Antibody variants against a Succinivibrio FabA-like domain-containing protein

The target is a FabA-like domain-containing protein from Succinivibrio: MIKPNFFTTSRISENKAVVDMVINPDLYYFEGHFEAQKVLPGVVQIGWAQEFSEELFNIKFEGGSTAVKFTSPILPNDRVKLTLEYLPEKKRLAFEYIITSKDNEKASSGKLVTE

The starting antibody Fv, numbered sequentially along each chain, is: VH: EVQLVQSGAEVKKPGESLKISCKGSGYSLFVVYFGWVRQMPGKGLEWMGIIADHNGVTRYSPSFQGQVTISADKSITTAYLQWSSLKASDTAMYYCARPGALFLKRGRLLWGQGTLVTVSS VL: DIVMTQTPLSSPVTLGQPASISCRSSQSLLDGNGNSYLSWLQQRPGQPPRLLIYEASNRASGVPDRFSGSGAGTDFTLKISRVEAEDVGVYYCMQDYGVLPTFGGGTKVEIK

In silico complex, binder last:
Amino acid sequence: MIKPNFFTTSRISENKAVVDMVINPDLYYFEGHFEAQKVLPGVVQIGWAQEFSEELFNIKFEGGSTAVKFTSPILPNDRVKLTLEYLPEKKRLAFEYIITSKDNEKASSGKLVTE
Amino acid sequence: EVQLVQSGAEVKKPGESLKISCKGSGYSLFVVYFGWVRQMPGKGLEWMGIIADHNGVTRYSPSFQGQVTISADKSITTAYLQWSSLKASDTAMYYCARPGALFLKRGRLLWGQGTLVTVSS
Amino acid sequence: DIVMTQTPLSSPVTLGQPASISCRSSQSLLDGNGNSYLSWLQQRPGQPPRLLIYEASNRASGVPDRFSGSGAGTDFTLKISRVEAEDVGVYYCMQDYGVLPTFGGGTKVEIK
């Protein structure tokens, strides 16, 4: 699969949303990796944040990021919460991945440049 | 807007090599997927394979594994379909497509215009 | 591979009358949110395919409301309520549940 099999989107406000998801072990991005190396790639985390945000906030990205940090790996079967906040005055989309199945361990965060 | 523009029609002889291209434009996503689809004359559509441009990871349909090479160049958002030695049975229309993303609701399945490949003596 | 079985092979239809096309998948296309990853494509003569229906029942942008999709899981239907001359072509179901999409064999809709 290219996308999470289970996800639920919750809109908190006009510019803020949360996506709860389970990381499918059958995701395409895990193919050809050794079992110990099956990690959700950082660029896929960013790509999903972009695609959810385009749908939720009807925004476009210019290609660019600031303060991107990957602190814990996201693994197959992890339960994660993606928090998205559009900051129109700053032309930024803030994202954060938290691993809810691992005591809300922070996996990644950053800001993406919008138009 | 996002667009897929394919290279022009090709007329080739059996045994020759060929590499056709599909360029995506108007995107600003970190990951772009390309698919290649064959349509033989008078026949239906067949997925040949898919590639993610950021890492070059490919998945081939079983009937196309080892028959063609799919590759990508992320720096120019371009995917390629390549034969080392063409056969007459490779005569077909070849489409590139951006397969379903997270949000098909916005009609994000895009098709290129097609590249006609004719292989004959 | 997920096998998509499409019927009928050909659907000659009188102008202004309905058409119905069936598609069956070899496994469920249902995700955990209740969405079925089944698309319907139209290919007019000499043209690339275009998306008509996504997620079993949602019309793509610019698609007339005479086209409707229904079904879930393994059994799906495309209906054209009143066939027009511009609807002539081949219709394909396609799954995008797996990493590799797969197509049904196609249904030719033609005016008799």

All structures and effects on binding are computed predictions, not measurements.

The mutation H:Y33F is predicted to leave the complex about as stable as the parent, the best design so far (H: and L: mark the heavy and light chains; target residues have no prefix). The CDR-H1 ring still rests against I2, Y28 and Y29, but no longer hydrogen bonds to Y29. The hydroxyl appears dispensable, and the starting design remains the parent.

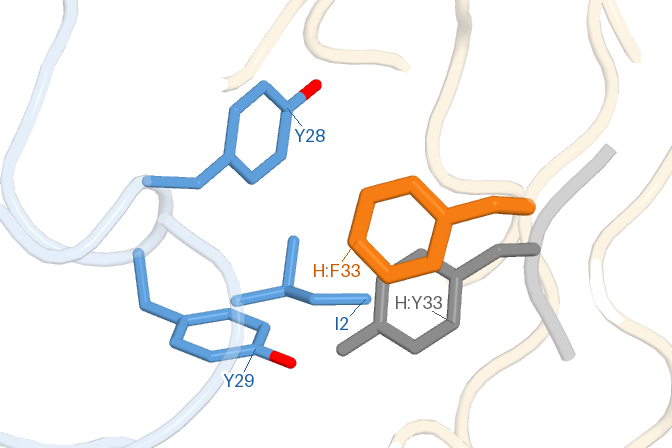
H:Y33F is shown with the old side chain in gray, the new one in orange, and target I2, Y28 and Y29 in blue. Each close-up shows one of several predicted models, with close polar atoms joined by dashes; a bond that most other predictions lack is treated as absent in the text.

With H:F30I and H:Y33F, predicted binding is about as strong as in the parent. The branched isoleucine in CDR-H1 keeps the contact with I46 and the backbone hydrogen bond to Q50, and adds packing against V43 and Q50. H:F33 loses I2 and the hydrogen bond to Y29. Neither mutation is kept.

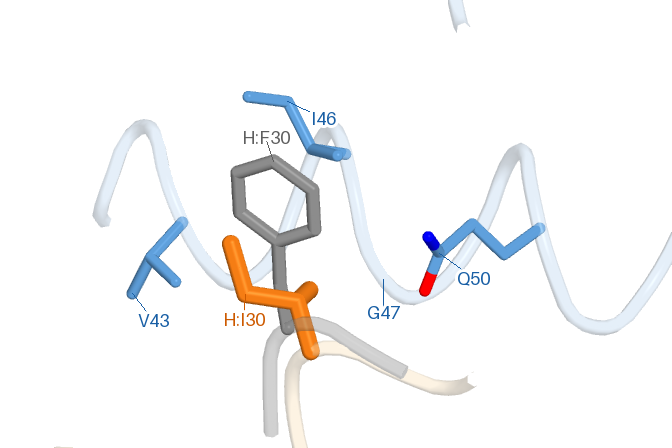
H:F30I is shown with target V43, I46, G47 and Q50.

The pair H:F30P and H:Y33W is predicted to be destabilizing and is dropped. This variant cannot be placed reliably on the target, so contacts offer no explanation. Proline may distort the loop, or tryptophan may be too large for its site.

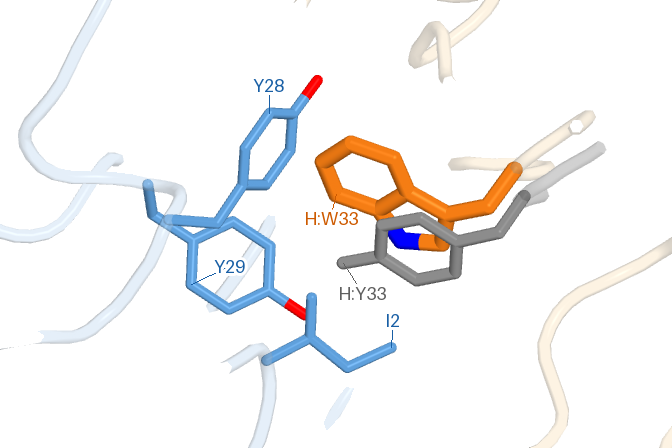
H:Y33W is shown with target I2, Y28 and Y29.

The variant combining H:F30I, H:Y33F and H:V57N is expected to bind more tightly and becomes the parent. H:I30 lies against V43 and I46, H:F33 meets I2, Y28 and Y29, and H:F103 gains F7. Only H:V57N, in CDR-H2, separates it from the neutral double variant, suggesting that asparagine helps here. The local contacts do not show why: like valine, it packs against Y28 and hydrogen bonds to it through the backbone.

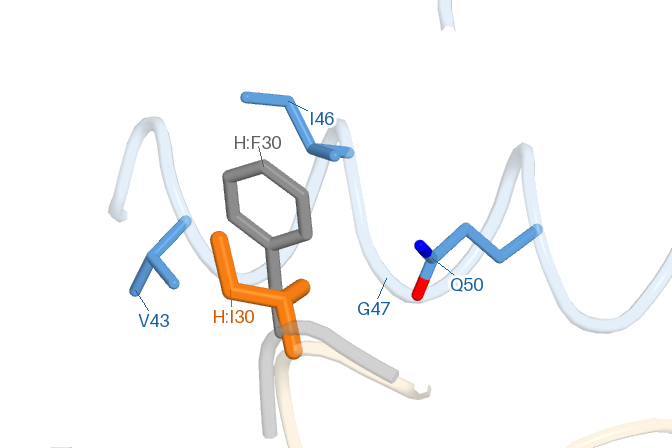
H:F30I is shown beside target V43, I46, G47 and Q50.

H:A52V is predicted to destabilize the complex and is discarded. Alanine at this CDR-H2 position only grazes Y28, whereas valine sits firmly against it, and H:L104 loses E55. The branched side chain may crowd the site and shift the antibody.

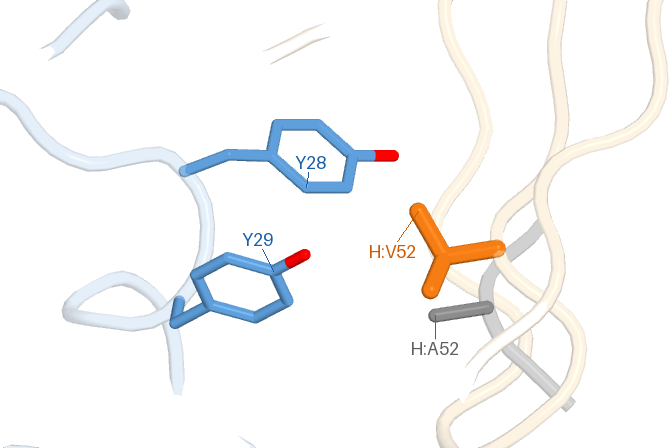
H:A52V is shown with target Y28 and Y29.

With H:S28L, H:A52I and H:F103M, modelled binding is weaker than in the parent, which stands. H:L28 loses serine's backbone hydrogen bond to Q50 and its contact with E62, while H:I52 presses against Y28 and Y29. In CDR-H3, methionine merely brushes K3, where phenylalanine covers K3, P4, F7, W48 and F52. Lost aromatic packing is a plausible cost, but any of the three mutations could contribute.

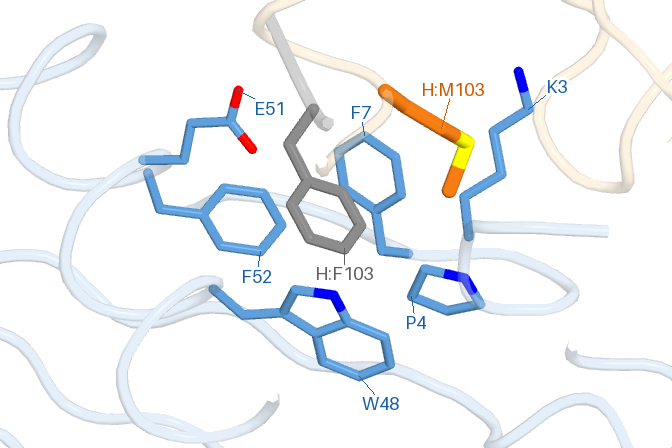
H:F103M is shown with target K3, P4, F7, W48, E51 and F52.

Together, H:N55D, H:N57V and H:L104A are predicted to be roughly neutral and are not kept. H:D55 gains a marginal contact with Y28, H:V57 engages Y28 as asparagine does, and the shorter H:A104 largely withdraws from E55. Asparagine at H:57 therefore seems inessential, at least in this combination.

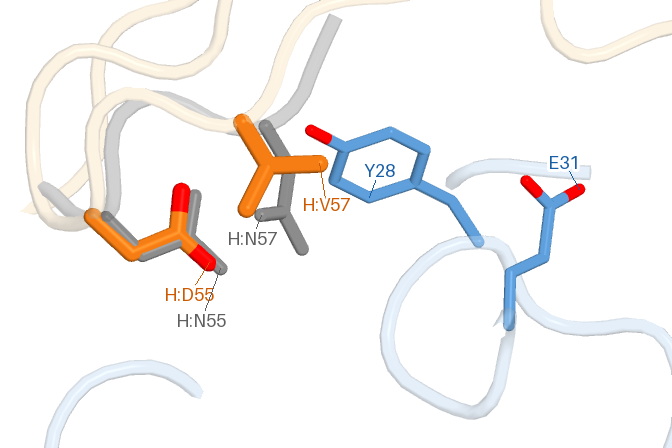
H:N57V and H:N55D are shown with target Y28 and E31.

The H:S28Y variant is expected to bind on par with the parent. Tyrosine preserves the backbone hydrogen bond to Q50 and the contact with E62, and also reaches F61. The added ring brings no evident benefit, and serine stays.

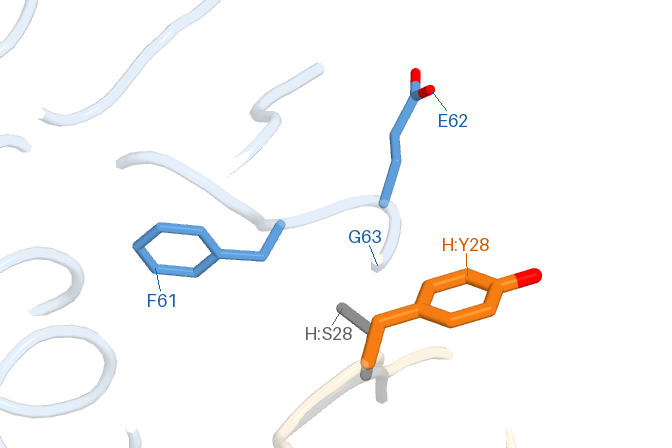
H:S28Y is shown with target F61, E62 and G63.

H:H54Y is predicted to stabilize the complex and is carried forward. Histidine at this CDR-H2 position contacts only V43, whereas tyrosine spans Y29, V43 and V44. Its larger ring probably covers this aromatic and aliphatic patch more fully. Elsewhere, H:S28 gains F61 and H:L104 loses E55.

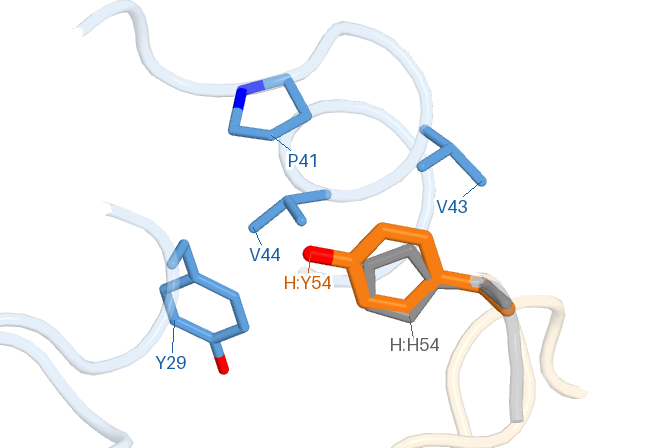
H:H54Y is shown with target Y29, P41, V43 and V44.

With H:R106L, H:R108K and L:N33Q, computed binding is weaker than in the parent, so all three are dropped. H:L106 gives up faint contacts with E54 and E55, and the salt bridge from H:108 moves from E54 to E55. In CDR-L1, the longer glutamine still meets F6 but loses the hydrogen bond to the F7 backbone. Backbone hydrogen bonds from L:G32 to N5 and from H:S28 to Q50 also disappear, and these polar losses may explain the decline.

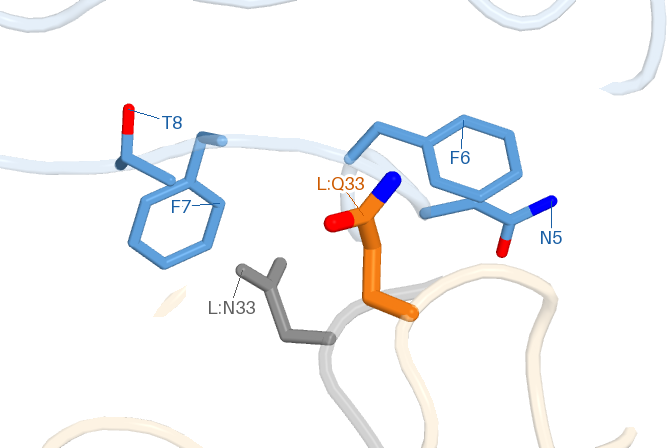
L:N33Q is shown with target N5, F6, F7 and T8.

H:G107H is predicted to be about neutral, leaving the parent in place. Neither residue makes lasting contact with the target from this CDR-H3 position. Nearby, H:L104 gains E54, H:L102 loses F52, and H:R108 approaches the similarly charged K3, changes that may offset one another.

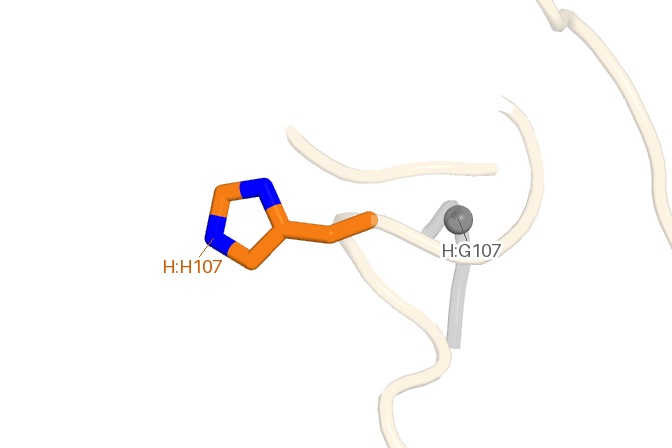
H:G107H is shown with the parent overlaid on the new pose and no target residue close enough to draw.

The variant carrying H:I30D, H:L102G and H:K105Y is expected to bind more loosely and is discarded. H:D30 keeps the backbone hydrogen bond to Q50 but loses packing against V43, I46 and Q50. H:G102 only skims the surface, without leucine's packing against K3, W48, E51 and F52 or its backbone hydrogen bond to E51. Position H:105 trades a glancing contact with E55 for one with E51. Charge beside a hydrophobic patch and removal of the leucine side chain are both plausible costs.

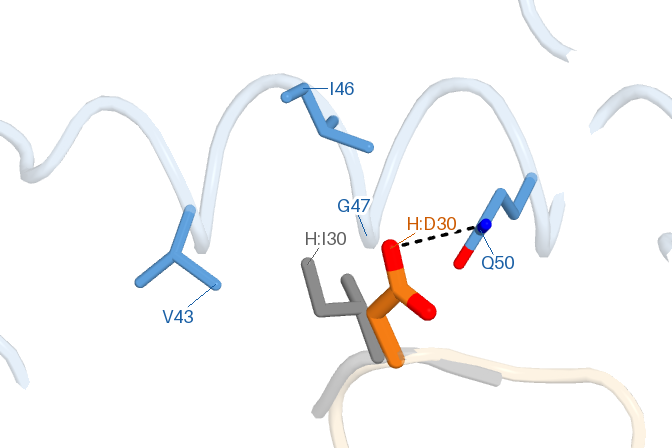
H:I30D is shown with target V43, I46, G47 and Q50.

H:P99F is predicted to stabilize the complex and enters the parent. Proline has no consistent target contact, and phenylalanine only just reaches I2. However, H:A101 gains a backbone hydrogen bond to E51 and H:V31 meets V44, although H:I30 loses its packing against Q50. The benefit may be indirect, with CDR-H3 settling differently once the proline is gone.

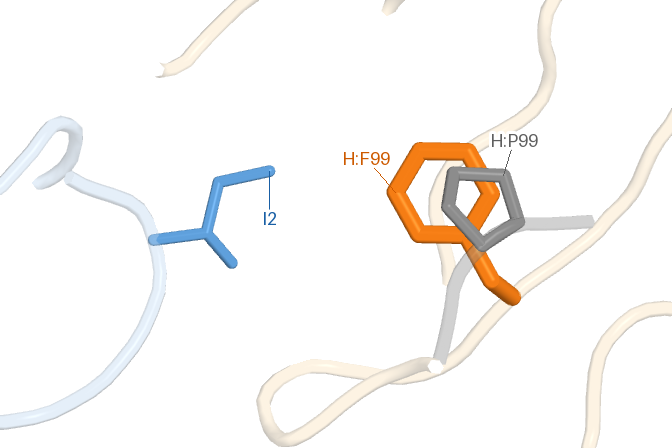
H:P99F is shown with target I2.

With H:A101L and L:D96W, predicted binding is about as strong as in the parent. H:L101 keeps the backbone hydrogen bond to E51 and adds Y29, G47 and W48. In CDR-L3, tryptophan replaces a salt bridge to K3 with packing against I2 and K3. Losing that charge pair, along with contacts from H:L29, H:V31 and H:A52, may cancel the gains. Neither mutation is kept.

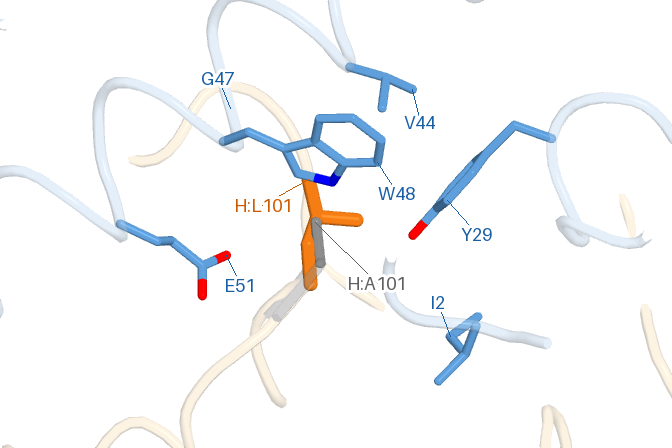
H:A101L is shown with target I2, Y29, V44, G47, W48 and E51.

The pair H:G107H and L:P101F is predicted to be stabilizing and is retained. Neither position steadily engages the target in the parent, but H:H107 now hydrogen bonds to E54, and L:F101 in CDR-L3 rests against I2. H:I30 and H:V31 also gain G47. Because H:G107H alone is neutral in an earlier parent, the gain may come from L:P101F, from the pairing, or from histidine acting differently alongside H:F99.

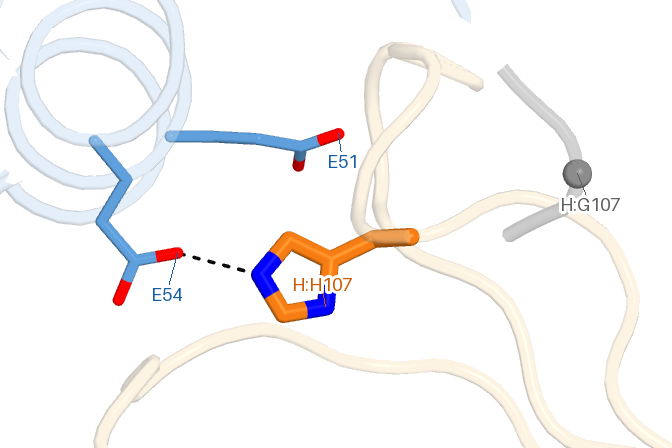
H:G107H is shown with target E51 and E54, with the parent overlaid on the new pose.

This last variant is the best overall, with predicted binding far better than that of the starting design. It carries H:F30I, H:Y33F, H:H54Y, H:V57N, H:P99F, H:G107H and L:P101F: VH: EVQLVQSGAEVKKPGESLKISCKGSGYSLIVVFFGWVRQMPGKGLEWMGIIADYNGNTRYSPSFQGQVTISADKSITTAYLQWSSLKASDTAMYYCARFGALFLKRHRLLWGQGTLVTVSS VL: DIVMTQTPLSSPVTLGQPASISCRSSQSLLDGNGNSYLSWLQQRPGQPPRLLIYEASNRASGVPDRFSGSGAGTDFTLKISRVEAEDVGVYYCMQDYGVLFTFGGGTKVEIK

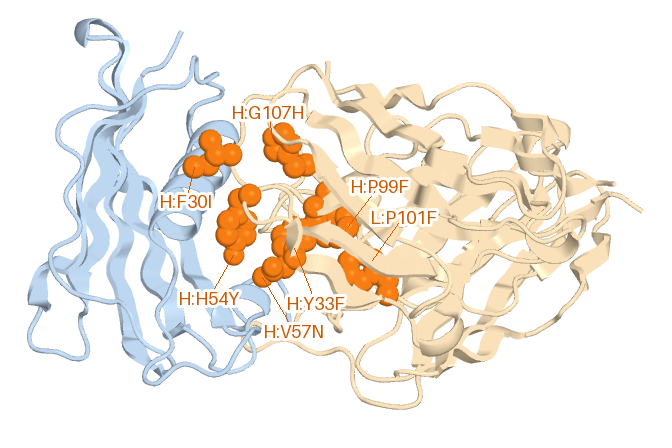
The final complex is shown with the target in pale blue, the antibody in pale orange, and side chains that differ from the start as orange spheres.

The predictions favor hydrophobic coverage of the target's helical surface, supported by backbone hydrogen bonds to Q50 and E51. The preferred arrangement has an aliphatic H:30 against V43 and I46, aromatic rings at H:33 and H:54 around Y29, and leucine at H:102 against W48 and F52. Phenylalanines at H:99, H:103 and L:101 gather around I2. Polar residues complete the interface, with L:N33 bonding to the F7 backbone, H:R106 and H:H107 engaging E54, and salt bridges joining H:R59 to E31 and L:E55 to K3.

The predictions also favor keeping H:52 small, and added bulk at H:28 offers no advantage. On the weaker evidence of combined mutations, they argue against proline or aspartate at H:30, tryptophan at H:33, glycine at H:102, loss of the ring at H:103, and changes that disrupt the hydrogen bonds to N5, F7 and Q50.